Biochemist: How does a small helical protein grip a surface that mixes aromatic and aliphatic side chains with charged ones? It has to cover the greasy parts without stranding a charge. Our target is the ribosomal silencing factor RsfS from the Bacteroidota/Chlorobiota group, and the binder has 94 residues.

Target sequence: MGRALKSRNKNSKELAKWCSKVAMDKLAKDIVLIDLTEIETAPADYFVLCSCDSDVQMRAIVEEVELRCKKEKVRKPRIEGYNSSYWILLDFFEVVFHIFYHQARKFYNIERLWSDGNFYKLSESGRMVAVRDKTKLLAELEQIGATEYGA

Starting binder: NEEEIRQLLGFFQLPHRQLAKVFNLPGVTVRQMELVVGMLENVIKDVEKLLEEAKKVDNEELKEEVEKLLKEAKEDYEEFKKKAEEKKKEEAAQ

A model of the two together, with the target as the first chain:
């Protein structure tokens, strides 16, 4: 089974942007893309992360992904945590789409675990904008040890 | 108060498998291991508080769910802490 399934970075990048677009269309917030292609041990080429205000919004994103996969004949992801109201993961193999309830996003801080990747935020126009100062972004997300969570 | 407890239980019922996957990746760094251990330590502290609240509401099913989460988190914490310390010592000795 050689590397006939090897994805090009362009293909996985386009899938990540596609996931980001779904998140944006469903009004998710704090949409971040992490390019992991330079990290040899990474489990995927890209992570896409977004924050939601409710489990209804989270499931709406999942349902929209499934609908668009069917329409565009894209392989459906494996879904982990669908019954969770806090963290749903859509595993497309080369892209992993993390859908968080906003409080869970801060608590688990997946960005900190993968801070060696190249980070992009989605602009209001839907363009990927590189994050130059990751220290500010990560500091804002690392306040979970303060009084913010649970209050 | 019972509704709050159920919401917080749901918040902490993350797939511990996701954190374990990160911890067990080939090439995982001591920094990443220590971050996971720290996350589990915070989970344990908060779930212990949640258990105390769950004892007050006379809902056996809810209390058992909180106890199960706490047990699983403590088991993972001890295992991961030990592995992180062993890897840290191994790297320092080289």
């Amino acid at each position: 089974m050689g590397r006939a399934l090897k994805s090009r970075n362009k293909n996985s990048k386009e899938l990540a942007k596609w996931c980001s677009k779904v998140a944006m269309d469903k009004l998710a917030k704090d949409i971040v893309l992490i390019d992991l292609t330079e990290i040899e041990t990474a489990p995927a080429d890209y992570f896409v992360l977004c924050s939601c205000d409710s489990d209804v919004q989270m499931r709406a994103i999942v349902e929209e992904v499934e609908l668009r996969c069917k329409k565009e004949k894209v392989r459906k992801p494996r879904i982990e945590g669908y019954n969770s109201s806090y963290w749903i993961l859509l595993d497309f193999f080369e892209v992993v789409f993390h859908i968080f309830y906003h409080q869970a996003r801060k608590f688990y801080n997946i960005e900190r675990l993968w801070s060696d990747g190249n980070f992009y935020k989605l602009s209001e126009s839907g363009r990927m904008v590189a994050v130059r100062d990751k220290t500010k972004l990560l500091a804002e997300l690392e306040q979970i040890g303060a009084t913010e969570y649970g209050a | 108060n019972e509704e709050e407890i159920r919401q917080l239980l749901g918040f902490f019922q993350l797939p511990h498998r996701q954190l374990a996957k990160v911890f067990n990746l080939p090439g995982v760094t001591v920094r990443q291991m220590e971050l996971v251990v720290g996350m589990l330590e915070n989970v344990i502290k908060d779930v212990e508080k949640l258990l105390e609240e769950a004892k007050k509401v006379d809902n056996e099913e809810l209390k058992e769910e909180v106890e199960k989460l706490l047990k699983e988190a403590k088991e993972d914490y001890e295992e991961f802490k030990k592995k992180a310390e062993e890897k840290k010592k191994e790297e320092a000795a080289q």

Structural biologist: The binder approaches with two helices and the loop between them. Every structure and outcome here is computed, with no laboratory measurement behind it. Each mutant is built on the running best and compared with it.

Biochemist: Characterise the outcome of p.Phe11Thr with p.Leu14Val, both in the binder's first helix.

Structural biologist: Predicted binding is about unchanged, so the starting design stays. Phe11 packs against target Tyr86, Ala104, Phe107 and Tyr149, while the small threonine reaches only Tyr86. Val14 keeps the leucine's contact with target Trp87. The contacts don't explain why losing the ring costs so little.

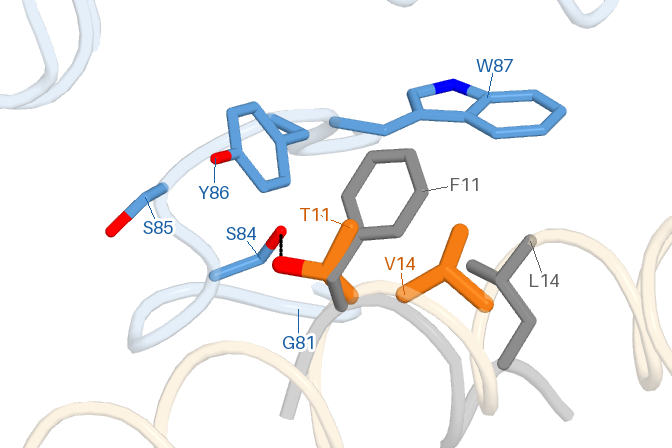
The p.Phe11Thr and p.Leu14Val sites near target Tyr86 and Trp87, with the old binder laid onto the new pose, old side chains gray, new ones orange and target residues blue. Each close-up shows one of several predicted models, with close polar atoms joined by dashes; the discussion ignores those that don't recur across predictions.

Biochemist: Estimate the effect of p.Phe12Asn, in the same helix.

Structural biologist: It likely impairs binding. Phe12 lies against target Phe107 and Tyr149, and the mutant has no reliable pose. A small polar amide is probably a poor substitute beside two aromatic rings.

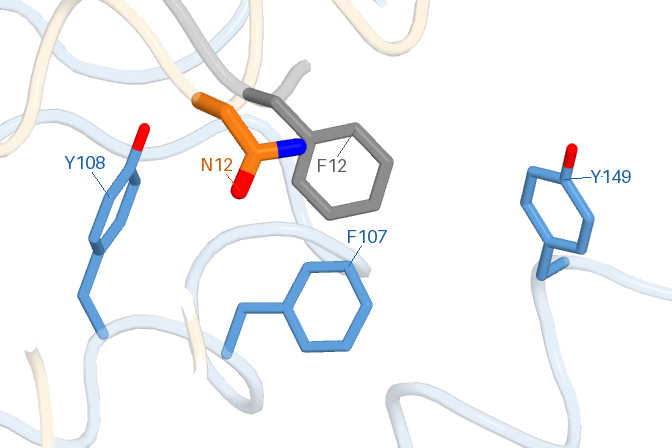
The p.Phe12Asn site with target Phe107, Tyr108 and Tyr149.

Biochemist: Does p.Gln18Glu bind more tightly or more loosely?

Structural biologist: More loosely, by prediction, and its placement is uncertain. Gln18, in the first helix, hydrogen-bonds to target Glu80 and rests on Trp87. Glutamate lacks the amide's hydrogen-bond donor and would plausibly repel Glu80.

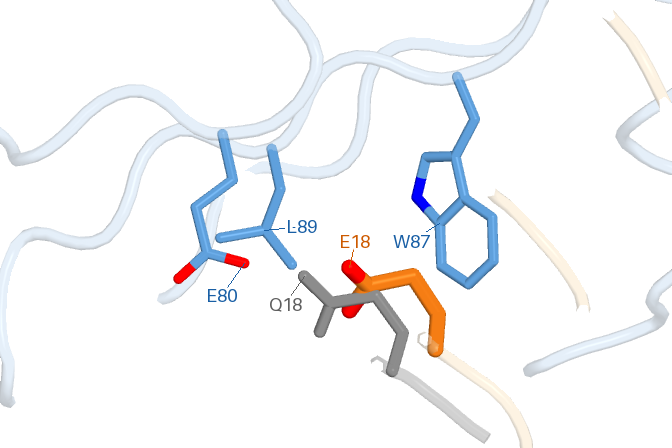
The p.Gln18Glu mutant laid onto the earlier pose, with target Glu80, Trp87 and Leu89.

Biochemist: Would p.Phe11Tyr with p.Val43Trp compromise the hold?

Structural biologist: Yes, it likely would, and no convincing pose emerges. One mutation adds a hydroxyl to the ring lying among target Tyr86, Ala104, Phe107 and Tyr149. The other greatly enlarges a second-helix valine that touches target Phe107. Either might crowd the interface.

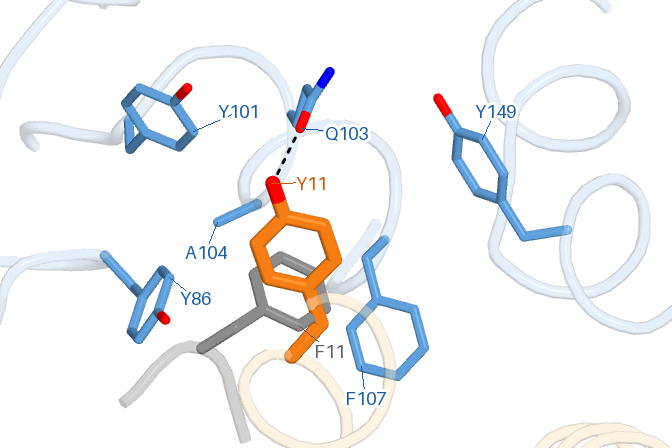
The p.Phe11Tyr site with target Tyr86, Ala104, Phe107 and Tyr149.

Biochemist: Is p.Lys21Tyr, in the first helix, predicted to be an improvement?

Structural biologist: Yes, and it becomes the running best. Lysine forms a salt bridge with target Glu80. Tyrosine instead packs against target Arg78, Glu80, Leu89 and Asp91, and hydrogen-bonds to Asp91, so broader coverage may outweigh the lost charge pair. Elsewhere, binder Leu14 trades target Trp87 for Ser84, binder Gln18 bonds to the Trp87 backbone, and binder Leu19 meets target Tyr108.

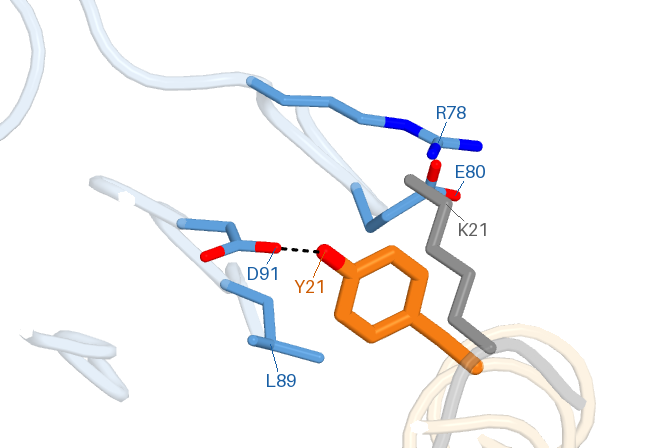
The p.Lys21Tyr site with target Arg78, Glu80, Leu89 and Asp91, the old binder laid onto the new pose.

Biochemist: What is the outcome of p.Leu25Val with p.Leu35Ala?

Structural biologist: Impaired predicted binding, with no dependable pose. Leu25, in the loop, now touches target Pro43, and Leu35, in the second helix, touches target Leu113. Both replacements shorten a hydrophobic side chain and may fall short of the surface, but their effects can't be separated.

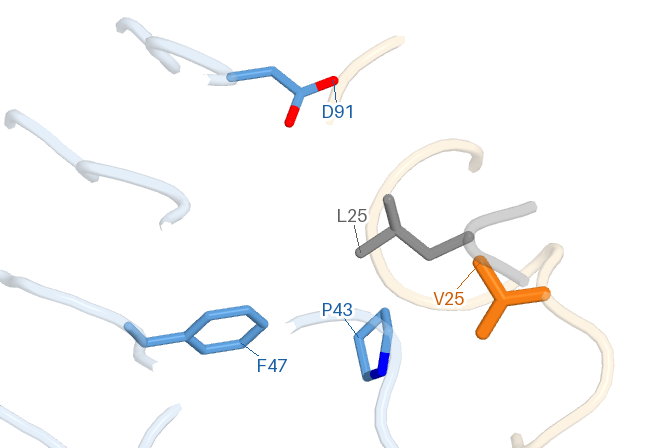
The p.Leu25Val site with target Pro43, Phe47 and Asp91.

Biochemist: Estimate what p.Val43Thr does.

Structural biologist: It likely impairs binding, and the pose becomes doubtful. Val43 sits against target Phe107 and Tyr108. Threonine has nearly the same shape but swaps a methyl for a hydroxyl, which suggests this spot prefers a nonpolar group.

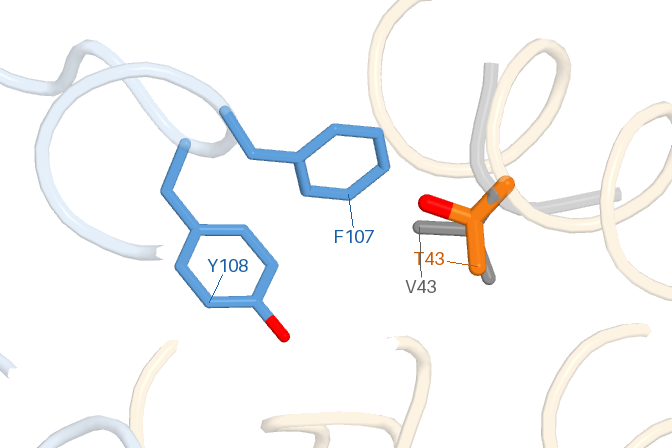
The p.Val43Thr site with target Phe107 and Tyr108.

Biochemist: Is p.Leu35Asp tighter or looser than the running best?

Structural biologist: Looser, in the prediction, without a trustworthy pose. Where leucine meets target Leu113, aspartate would put a short, charged group against hydrocarbon, probably shedding water with little in return.

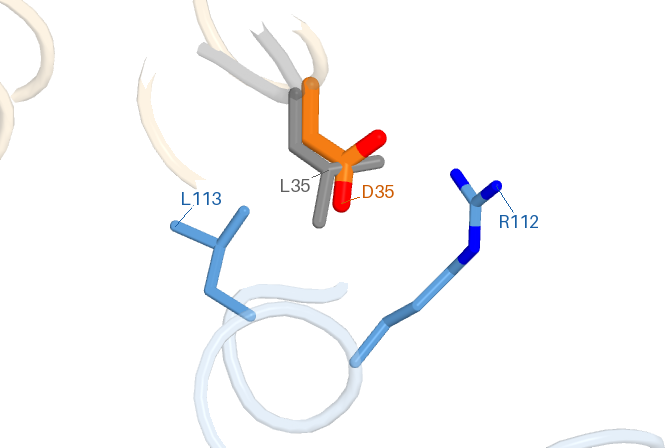
The p.Leu35Asp site with target Arg112 and Leu113.

Biochemist: Would p.Arg31Glu, in the second helix, compromise the hold?

Structural biologist: Yes, the predicted hold is far weaker, and the binder can't be placed with confidence. Arg31 hydrogen-bonds to target Ser115, and in the starting design it pairs with target Asp116. Reversing the charge removes a long hydrogen-bond donor and probably brings two acids together.

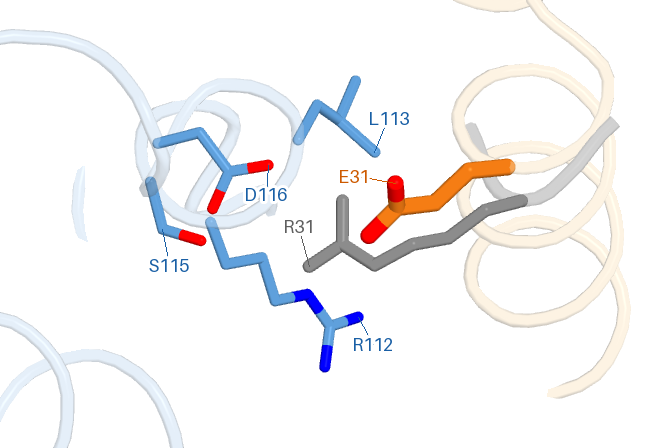
The p.Arg31Glu mutant laid onto the earlier pose, with target Arg112, Leu113, Ser115 and Asp116.

Biochemist: Is its neighbour, p.Gln32Glu, a predicted improvement?

Structural biologist: No, a step backward, with an unreliable pose. Gln32 packs against target Leu113 and Trp114 and hydrogen-bonds to the Leu113 backbone. If its amide donates to the carbonyl there, a carboxylate cannot take over.

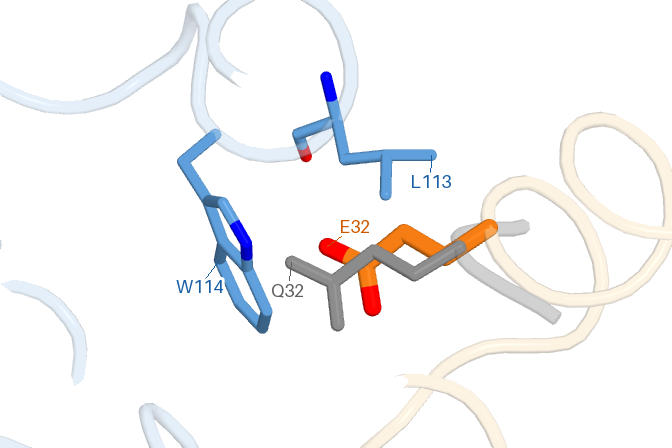
The p.Gln32Glu site with target Leu113 and Trp114.

Biochemist: Characterise p.Gly10Asp with p.Gln18Tyr, both in the first helix.

Structural biologist: Improved predicted binding, and both are carried forward. Gly10 only grazes target Tyr86, and Asp10 finds no consistent partner. Gln18 rests on target Trp87 and bonds to its backbone, whereas Tyr18 packs against Trp87, Ile110 and Leu113 and hydrogen-bonds to Trp114. That suits a ring with a polar tip, though neither mutation is tested alone.

The pose also shifts. Binder Phe11 gains a backbone hydrogen bond to target Tyr108, and binder Leu14 returns from Ser84 to Trp87. Binder Leu19 and Tyr21 leave target Tyr108 and Leu89, respectively.

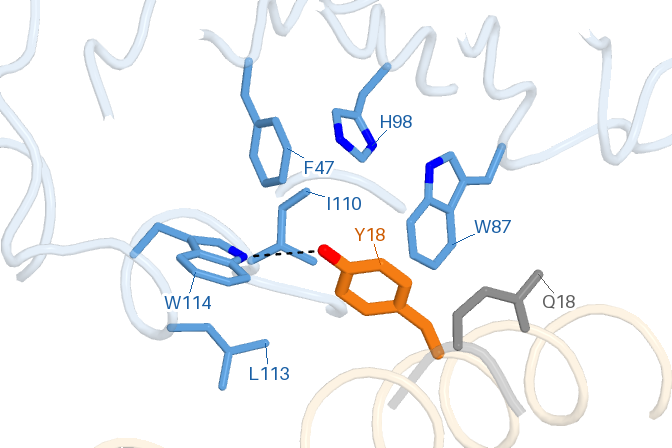
The p.Gln18Tyr site with target Trp87, Ile110, Leu113 and Trp114, the old binder laid onto the new pose.

Biochemist: Estimate the effect of p.Phe11His with p.Leu14Thr.

Structural biologist: They likely impair binding severely. Histidine keeps target Tyr86 and Tyr149 but loses Ala104, Phe107 and Tyr108, including the backbone bond. Thr14 still touches target Trp87, while binder Met39 loses target Arg112. Added polarity at both positions may be costly. However, threonine at 11 was tolerated alongside Val14 in the starting design, so the loss of phenylalanine alone is an incomplete explanation.

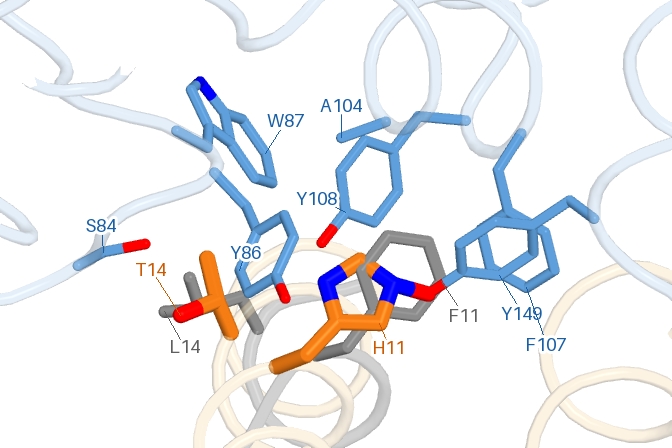
The p.Phe11His and p.Leu14Thr sites with target Tyr86, Trp87, Ala104, Phe107, Tyr108 and Tyr149.

Biochemist: Does p.Met39Tyr, in the second helix, bind more tightly or more loosely?

Structural biologist: More loosely, as modelled. Methionine reaches target Asn109, Arg112 and Leu113. Tyrosine keeps only Leu113, and binder Tyr18 loses its own contact with that residue. A flexible chain seems to follow this surface better than a rigid ring.

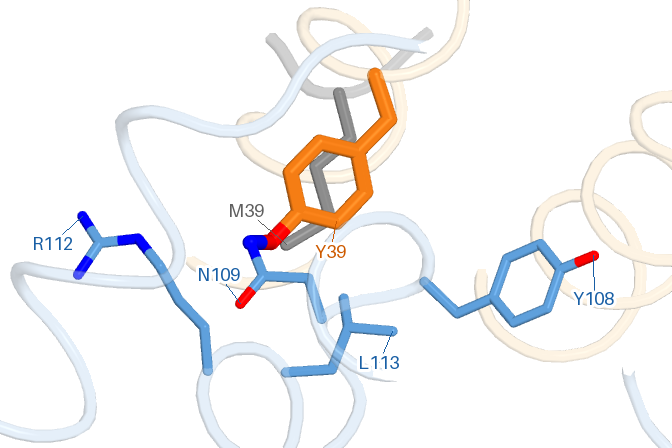
The p.Met39Tyr site with target Asn109, Arg112 and Leu113.

Biochemist: Would p.Pro15Val, in the first helix, compromise the hold?

Structural biologist: Unlikely; the predicted hold tightens greatly, making this the running best. Proline touches target Tyr108, while valine reaches both Tyr108 and Trp87. Valine also restores a backbone NH, which may let the helix settle differently. Binder Gln7 gains a hydrogen bond to target Ser85, and binder Leu8 and Asp10 meet target Tyr86 and Ser84, respectively. Binder Phe11 gives up target Phe107, Tyr149 and its backbone bond to Tyr108.

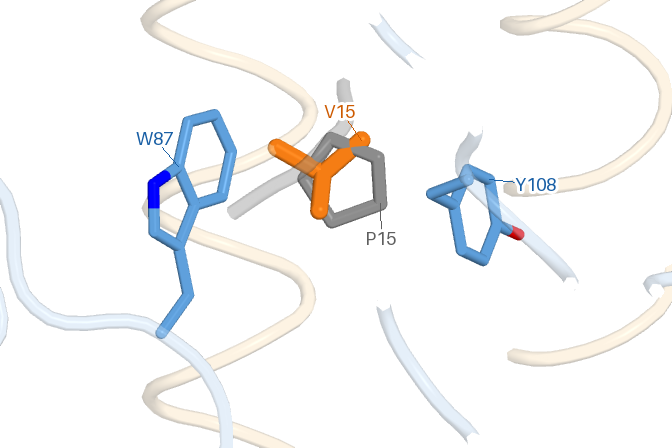
The p.Pro15Val site with target Trp87 and Tyr108.

Biochemist: Is p.Phe12Tyr predicted to improve on that?

Structural biologist: No, it is roughly equal, and phenylalanine stays. Phe12 now packs against target Tyr108 and Tyr149. Tyrosine keeps only Tyr108, and binder Asp46 loses its hydrogen bond to Tyr149. Retaining an aromatic ring may be enough here.

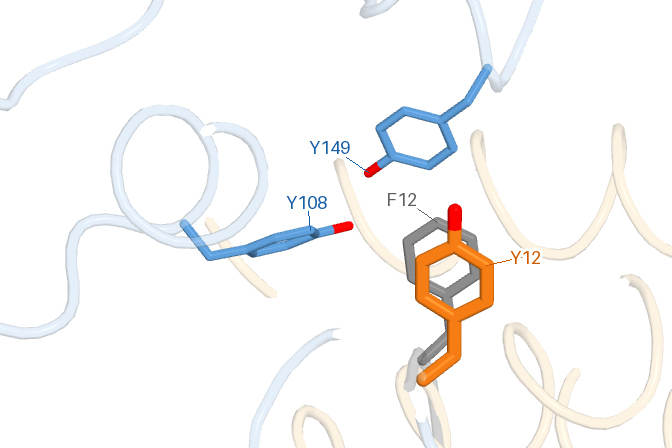
The p.Phe12Tyr site with target Tyr108 and Tyr149.

Biochemist: Characterise p.Phe12Arg with p.Leu25Val.

Structural biologist: Greatly impaired predicted binding. Arginine replaces the packing on target Tyr108 and Tyr149 with a hydrogen bond to Tyr149. Leu25 now rests on target Trp114, whereas valine merely brushes Thr41 and Pro43. Binder Asp10, Asn42 and Asp46 also lose contacts, although binder Gln7 gains a bond to the target's Ser85 backbone and binder Tyr18 meets target His98. Lost hydrophobic packing at either mutated position could be responsible.

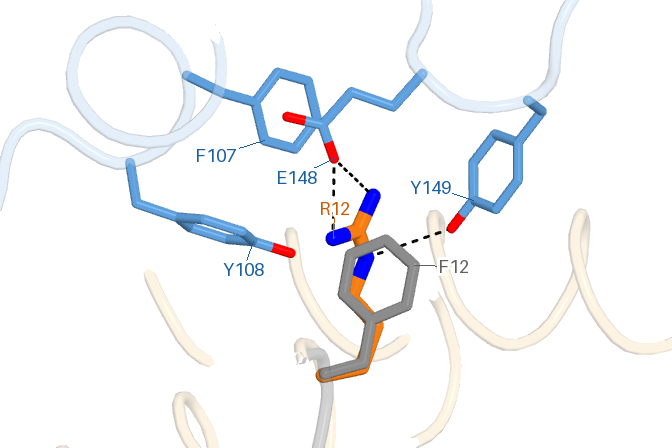
The p.Phe12Arg site with target Phe107, Tyr108, Glu148 and Tyr149.

Biochemist: Which design is best overall?

Structural biologist: The one carrying p.Gly10Asp, p.Pro15Val, p.Gln18Tyr and p.Lys21Tyr. It is predicted to bind far better than the start, with a confidently modelled interface.

Final binder: NEEEIRQLLDFFQLVHRYLAYVFNLPGVTVRQMELVVGMLENVIKDVEKLLEEAKKVDNEELKEEVEKLLKEAKEDYEEFKKKAEEKKKEEAAQ

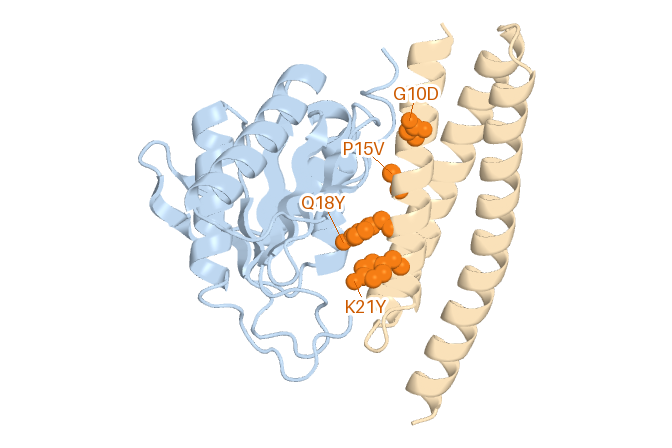
The final complex, with the target pale blue, the binder pale orange and side chains that differ from the start as orange spheres.

Biochemist: So what does this target want from a binder?

Structural biologist: The predictions favor hydrophobic cover for target Tyr86, Trp87, Tyr108 and Tyr149, supplied by binder Leu8, Phe11, Leu14, Val15 and an aromatic ring at 12. Binder Tyr18 spans target Trp87, Ile110 and Leu113 and bonds to Trp114. Tyrosine is also favored over lysine at 21, though it ends up against target Pro43, with binder Arg17 pairing with Glu80.

Around target Arg112 to Trp114, they favor aliphatic side chains: binder Val22, Leu25, Leu35 and Met39. Hydrogen bonds line the edges, from binder Arg31 to target Ser115 and the Arg112 backbone, from binder Gln32 to the Leu113 backbone, and from binder Asp46 to Tyr108 and Tyr149. Binder position 43 appears to want a small nonpolar group.

They disfavor acids at binder positions 18, 31, 32 and 35, asparagine at 12, proline at 15, tyrosine at 39 and threonine at 43. Shortening Leu25 and making 11 and 14 polar together also look risky, though that evidence comes only from paired mutations.